A phenylalanine beside a proline, in the loop that follows a helix, is the most distinctive residue of this site. The helix contributes leucine, alanine and a glutamate, and a second loop, rich in threonine, arginine and valine, lies nearby. The site belongs to a RelE/ParE family toxin of a type II toxin-antitoxin system from Sphingomonas, and the binder was a nanobody. Every structure, gain, loss and tie described here was computed, not measured.

Target toxin: MGASGGDQAALAGRTRPVKVRWSARATADVQRLWLFAADRDIGLAERLEDELRQRAELLAAFPNMGRRISDNGHREISLVNLQCILRYRLADDVILIIRVHHARENRETP

Starting nanobody: QVQLVESGGGLVQAGGSLRLSCAASGYTFSIVAYGWYRQAPGKERELVAGIILPRGLYYYADSVKGRFTISRDNAKNTVYLQMNSLKPEDTAVYYCAAKQDIYSYNNYWGQGTQVTVSS

Residues were numbered sequentially along each chain, not by an antibody scheme. The phenylalanine is target F62, next to P63; the helix carries E57, L58, A60 and A61, and the second loop T15, R16, P17 and V18. The starting nanobody had no reliable predicted placement on the target, so its own contacts could not be described. Each mutant was compared with the running best, which at first was this starting design.

## Mutant 1: S104→Q and Y105→R

Together, these CDR3 mutations were expected to enhance affinity by a large margin, and both were carried forward. Q104 lightly touched target V18, while R105 packed against target T15 and formed a salt bridge with target D93. The positive charge of arginine probably suited that acidic residue, though the pair did not show how much each mutation contributed.

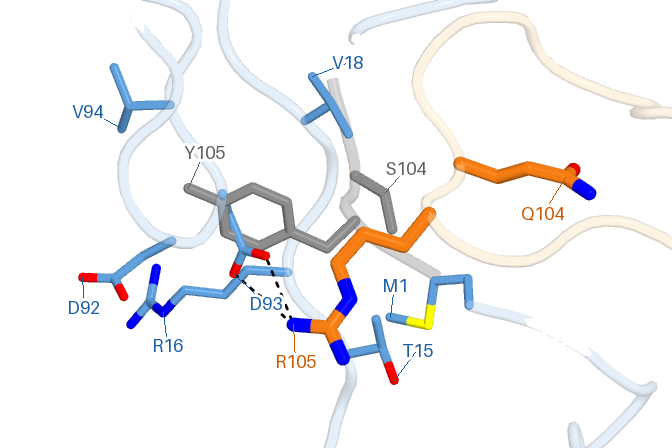
Mutations S104→Q and Y105→R near target residues T15, R16, V18 and D93, with the old side chains gray, the new ones orange and the target's residues blue. These views use one predicted model apiece and draw its polar contacts as dashes; the discussion ignores those that don't recur across predictions.

## Mutant 2: G50→F and R55→I

With these two CDR2 mutations, predicted binding was greatly reduced, and the running best stood. Before the change, G50 lay lightly against target F62 and binder R55 formed a salt bridge with target E57. The mutant had no dependable placement. Isoleucine cannot pair with a glutamate, which may have contributed, but the bulk added at position 50 was not tested separately.

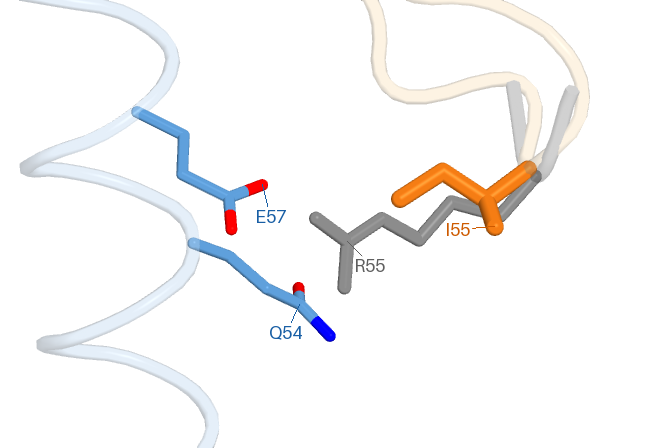
Mutation R55→I, laid onto the earlier design's pose, near target residues Q54 and E57.

## Mutant 3: Y59→N

This single CDR2 mutant was expected to be a far weaker binder, so Y59 was kept. The tyrosine had packed on target M65 and hydrogen-bonded to its backbone. N59 instead hydrogen-bonded to target R55 and packed on target L58 and M65, while binder K99 gained packing on target A61. The new contacts did not offset the predicted loss; perhaps the polar amide of asparagine suited this largely nonpolar patch poorly.

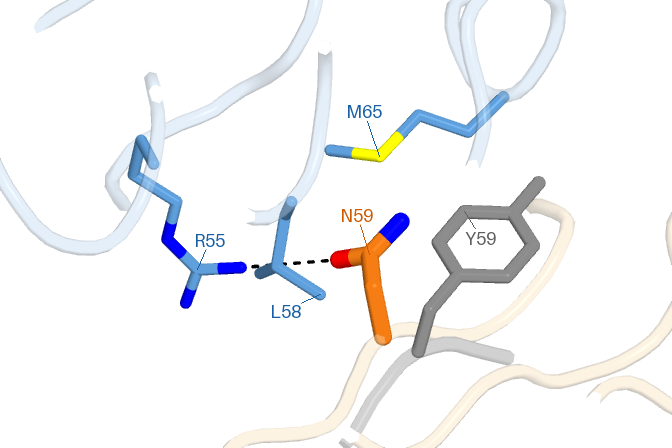
Mutation Y59→N near target residues R55, L58 and M65.

## Mutant 4: I51→L and Y103→E

The combination, one mutation in CDR2 and one in CDR3, scored below the running best in the predictions and was not adopted. L51 kept the light contact with target F62 that I51 had made. At position 103 the backbone hydrogen bond to the backbone of target V18 survived, but the tyrosine's packing on target A60 disappeared. Binder I102 gained packing on A60 but lost it on target E57, L47 no longer packed on target M65, and K99 lost its hydrogen bond to the backbone of target A61. Replacing an aromatic ring with a charged side chain beside alanine is a plausible cause, although the mutations were not separated.

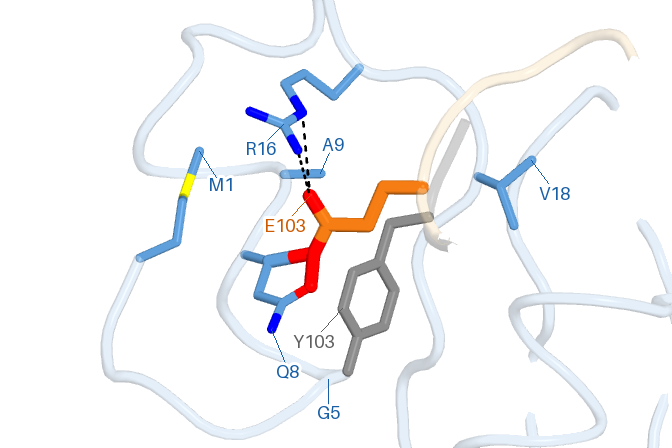
Mutation Y103→E, with the old binder laid onto the new pose, near target residues R16 and V18.

## Mutant 5: Y34→D and Q104→L

Predicted binding was reduced severely when these CDR1 and CDR3 mutations were combined, and neither was retained. Y34 had lightly touched target F62, and Q104 had done the same to target V18. No trustworthy placement was predicted for the mutant. Aspartate brings a charge and no aromatic ring to the neighborhood of F62, a possible reason, but the share due to Q104→L remained unknown.

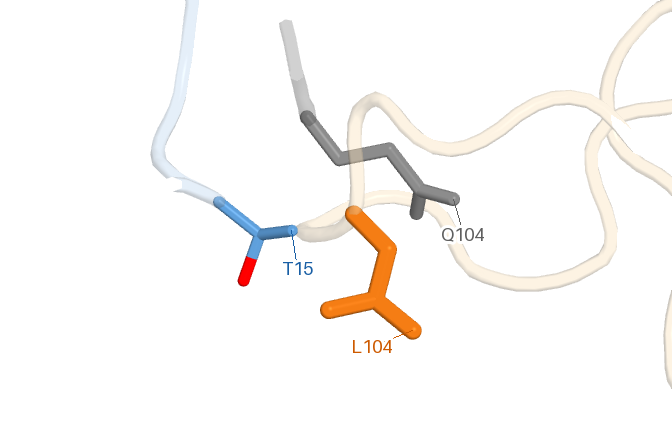
Mutation Q104→L near target residue T15.

## Mutant 6: A33→S and N106→D

This CDR1 and CDR3 pair was expected to enhance affinity, and both mutations entered the running best. S33 preserved the light contacts that A33 had made with target A61 and F62. N106 had made no lasting contact with the target, whereas D106 packed on target G13. That new contact may have helped, but the contacts gave only a thin explanation, and the two mutations were not tested apart.

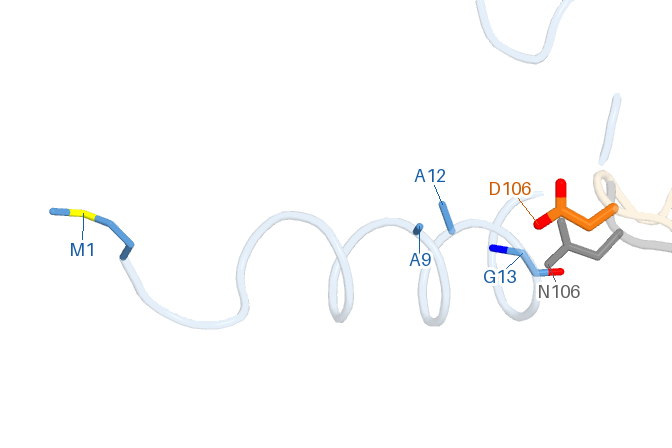
Mutation N106→D near target residues M1, A9, A12 and G13.

## Mutant 7: K99→R and Y103→H

The two CDR3 mutations were expected to reduce affinity sharply, leaving K99 and Y103 in place. R99 kept the side-chain hydrogen bonds to the backbone of target A60 and A61 and added packing on A61. H103 kept the backbone pairing with target V18, gained a side-chain hydrogen bond to the V18 backbone and packed on target P17, but no longer packed on A60. Binder I102 also lost its packing on target E57. The lost nonpolar contact with A60 might have mattered, though the gains make the size of the drop hard to explain.

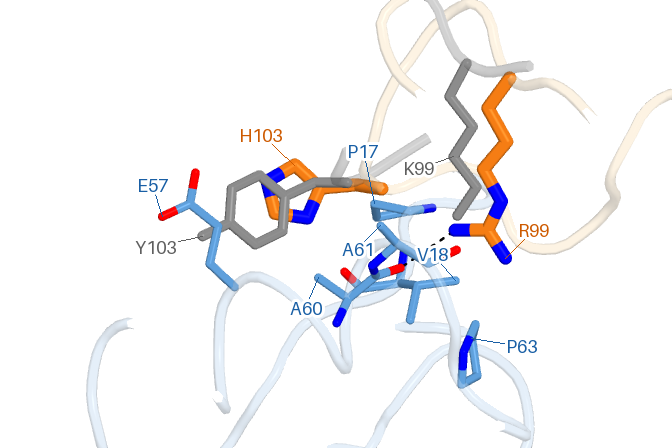
Mutations K99→R and Y103→H near target residues P17, V18, A60 and A61.

## Mutant 8: G35→A and L57→G

Joining a CDR1 mutation to one in CDR2 gave a mutant expected to be a much weaker binder, and the running best did not change. A35 packed on target F62, where G35 had only touched it, and binder S33 and I52 also gained packing there. At position 57, however, the leucine's packing on target Q54 and L58 shrank to a slight contact with L58. Losing that nonpolar side chain is the likelier reason, but G35→A was not ruled out.

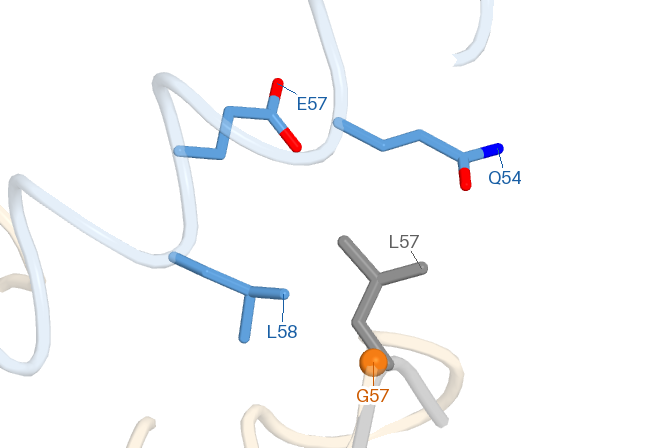
Mutation L57→G near target residues Q54, E57 and L58.

## Mutant 9: Y34→Q

On its own, this CDR1 mutation scored below the running best in the predictions, and Y34 stayed. Q34 still lightly touched target F62, as the tyrosine had. Binder R105 was no longer close to the like-charged target R16, a change that might have been expected to help. Glutamine's lack of an aromatic ring near F62 may account for the decrease.

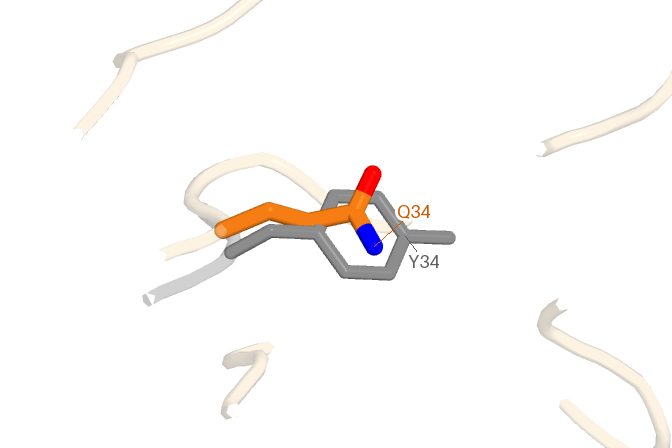
Mutation Y34→Q, with no target residue close enough to be drawn.

## Mutant 10: S33→R

A large loss of affinity was expected from this single CDR1 mutation, which was rejected. S33 had lightly touched target A61 and F62. In the mutant, R33 packed on target W34 and formed a salt bridge with target E49, and the nanobody sat differently on the toxin. The long, charged side chain probably did not fit the small space beside A61 and F62.

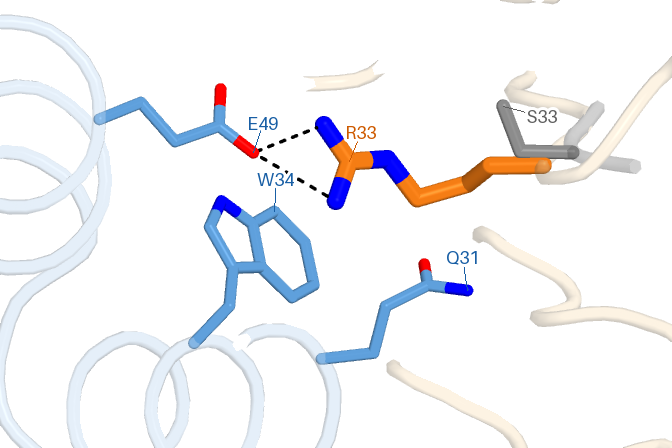
Mutation S33→R, with the old binder laid onto the new pose, near target residues Q31, W34 and E49.

## Mutant 11: Y58→F

Predicted binding was essentially unchanged by this CDR2 mutation, and Y58 was retained. The tyrosine had brushed target L58; F58 did the same and also lightly touched target R55. Binder R105 moved out of the neighborhood of target R16. The two side chains differ only by a hydroxyl group, which apparently contributed little here.

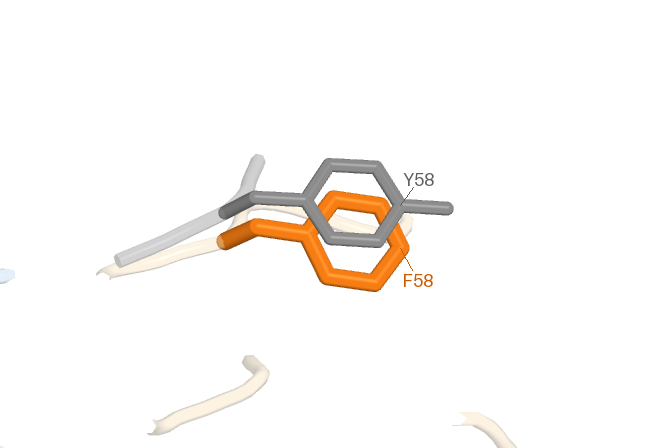
Mutation Y58→F, with no target residue close enough to be drawn.

## Mutant 12: G50→L and Y59→S

These CDR2 mutations together were expected to weaken binding greatly, and the running best was kept. G50 had lightly touched target F62, and Y59 had packed on target M65 and hydrogen-bonded to its backbone. The mutant lacked a reliable placement, so no replacement contacts could be read. Leucine may have crowded a spot where glycine fitted, but the effect of Y59→S could not be separated.

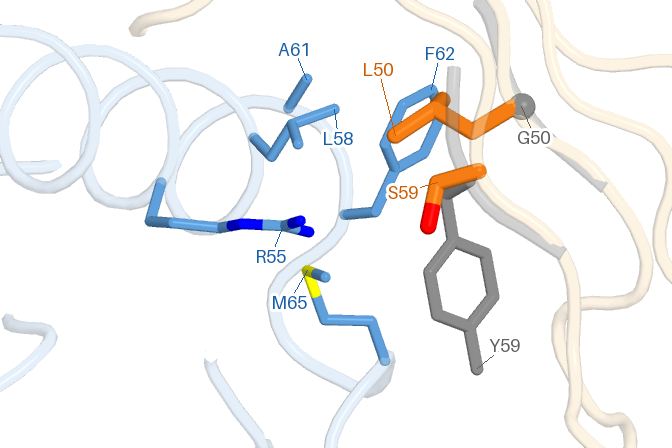
Mutations G50→L and Y59→S, laid onto the earlier design's pose, near target residues L58, F62 and M65.

## Mutant 13: L57→Q and Y103→H

Affinity was expected to fall steeply with this CDR2 and CDR3 pair, and neither mutation was carried forward. L57 had packed on target Q54 and L58; Y103 had packed on target A60 and paired through its backbone with target V18. Neither set of contacts could be traced in the mutant, whose placement was uncertain. Exchanging leucine for polar glutamine beside L58 was one possible cause, but Y103→H changed at the same time.

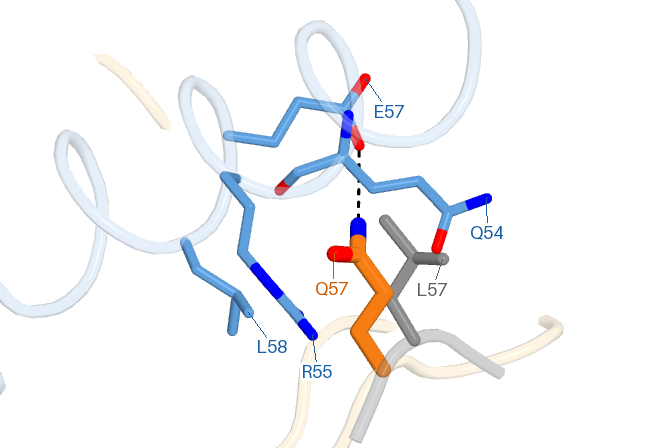
Mutation L57→Q near target residues Q54, R55, E57 and L58.

## Mutant 14: Y59→T

This CDR2 mutant was expected to be a stronger binder, and T59 joined the running best. The tyrosine's hydrogen bond to the backbone of target M65 was lost, but T59 packed on target L58, F62 and M65. Threonine is compact and carries a methyl group, which probably suited this nonpolar patch. Here a single mutation accounted for the gain.

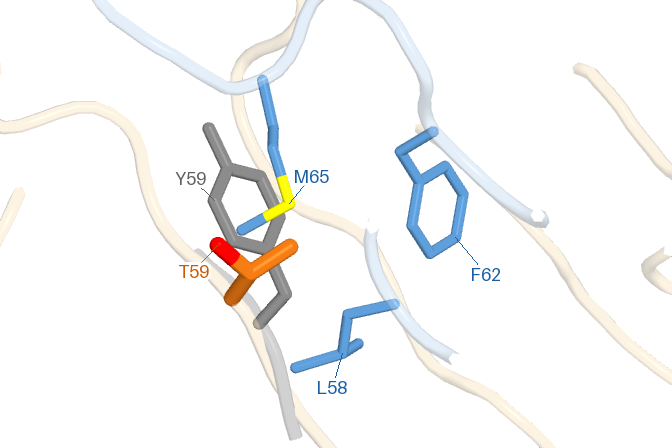
Mutation Y59→T near target residues L58, F62 and M65.

## Mutant 15: Q104→T

Tested alone, this CDR3 mutation was expected to reduce affinity, so Q104 remained. Its light touch on target V18 gave way to T104 packing on target T15. Binder R105 gained a backbone hydrogen bond to the backbone of target R16, packing on R16 and a salt bridge with target D93. These contacts look favorable and do not explain the decrease.

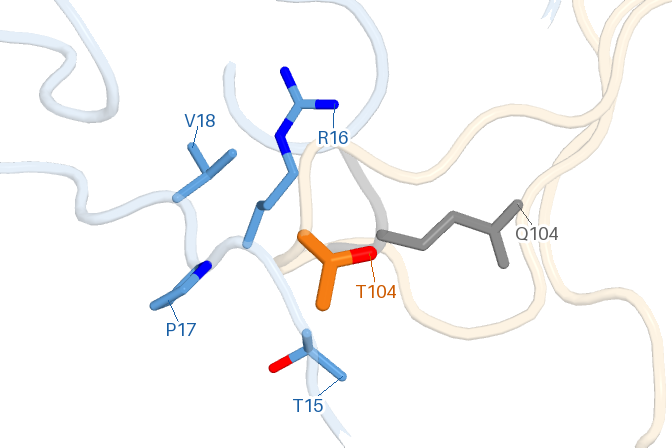
Mutation Q104→T near target residues T15, R16, P17 and V18.

## Mutant 16: F29→S and Q104→T

Adding a CDR1 mutation to the previous CDR3 change again gave a mutant that scored below the running best in the predictions, and neither mutation was accepted. Position 29 made no lasting contact with the target before or after. T104 packed on target T15 and R16, and binder R105 gained packing on target V18 and a backbone pairing with R16. Q104→T had already lowered the prediction alone; the contacts did not reveal what F29→S added.

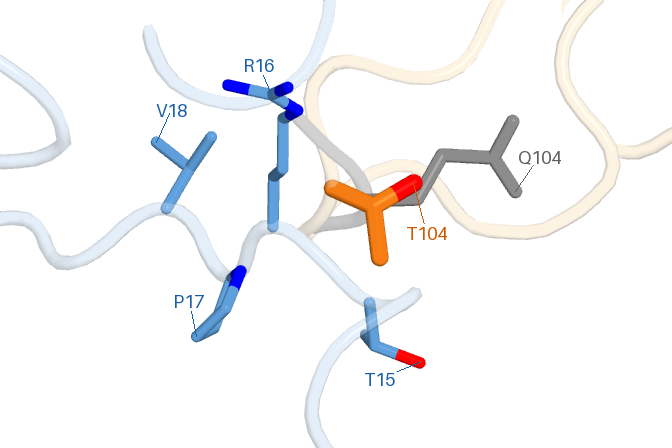
Mutation Q104→T, in the mutant that also carried F29→S, near target residues T15, R16, P17 and V18.

## Mutant 17: P54→K and N107→E

Predicted binding was about the same with these CDR2 and CDR3 mutations, which were not carried forward. Position 54 stayed clear of the target, while E107 lightly touched target A61. Binder Q104 gained a side-chain hydrogen bond to the backbone of target R16, and R105 gained packing and backbone pairing there, but K99 lost its hydrogen bond to the A61 backbone. Gains and losses may have balanced.

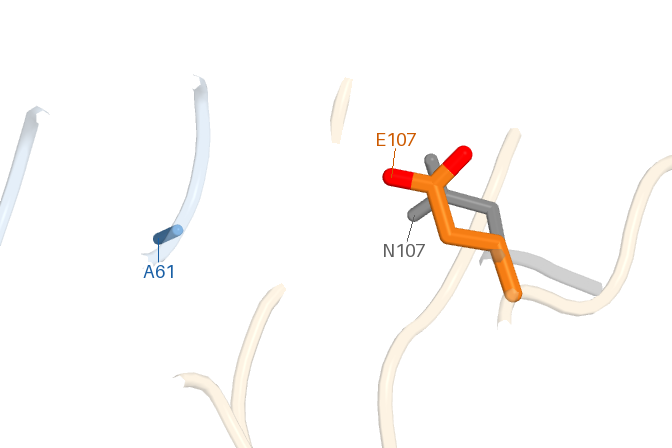
Mutation N107→E, with the old binder laid onto the new pose, near target residue A61.

## Mutant 18: R105→F

This CDR3 mutation was expected to reduce affinity, and R105 was kept. The arginine had sat near the like-charged target R16. F105 instead packed on target R16, V18, P63 and L90 and paired through its backbone with R16, while binder D106 formed a salt bridge with R16. The contacts alone would suggest an improvement, so the decrease remained unexplained.

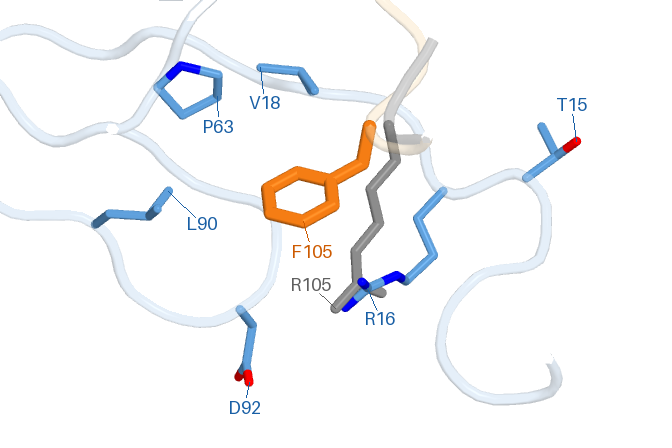
Mutation R105→F near target residues R16, V18, P63 and L90.

## The best design and what the target favored

The overall best was the design reached with Y59→T, which also carried S104→Q, Y105→R, A33→S and N106→D. It was predicted to bind far better than the start, through an interface modelled with moderate confidence.

Best nanobody: QVQLVESGGGLVQAGGSLRLSCAASGYTFSIVSYGWYRQAPGKERELVAGIILPRGLYTYADSVKGRFTISRDNAKNTVYLQMNSLKPEDTAVYYCAAKQDIYQRDNYWGQGTQVTVSS

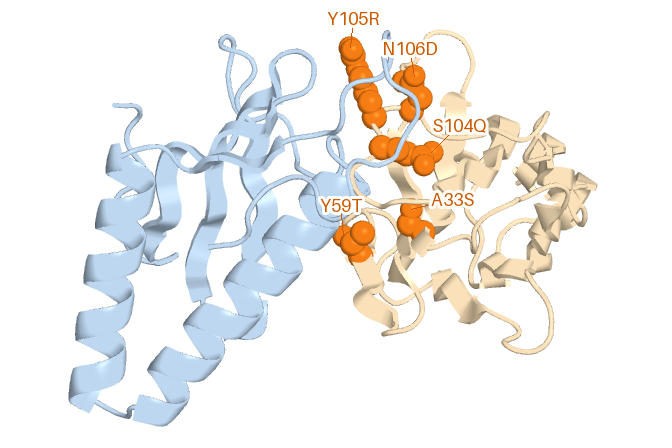
The whole complex, with the target pale blue, the binder pale orange and the side chains that differ from the start shown as orange spheres.

The predictions favored a nonpolar surface against the helix and the F62 loop, framed by a few charges. In the best design, binder L47, I52, L57, T59 and I102 supplied much of that surface. Position 59 gave the clearest lesson: threonine was preferred to tyrosine, and asparagine fell far behind. Leucine was the safest choice at 57, since glycine and glutamine both accompanied large losses, though always with a second mutation.

Charge was favored at the edges, where binder R55 faced target E57 and framework E44 faced target R68. K99 reached the backbone of A60 and A61. Tyrosine at 103 packed on A60 and paired with V18; glutamate and histidine there came only with losses, again in pairs. Tyrosine at 34 was preferred to glutamine, whereas tyrosine and phenylalanine were equivalent at 58.

The predictions advised against arginine at 33, where a small residue fitted, and gave reason for caution about bulk at 50, where phenylalanine and leucine appeared only in failing pairs. Glutamine at 104 and arginine at 105 were worth keeping, because threonine and phenylalanine, respectively, scored lower despite richer contacts. On this target, then, added contacts alone were not a dependable sign of stronger predicted binding.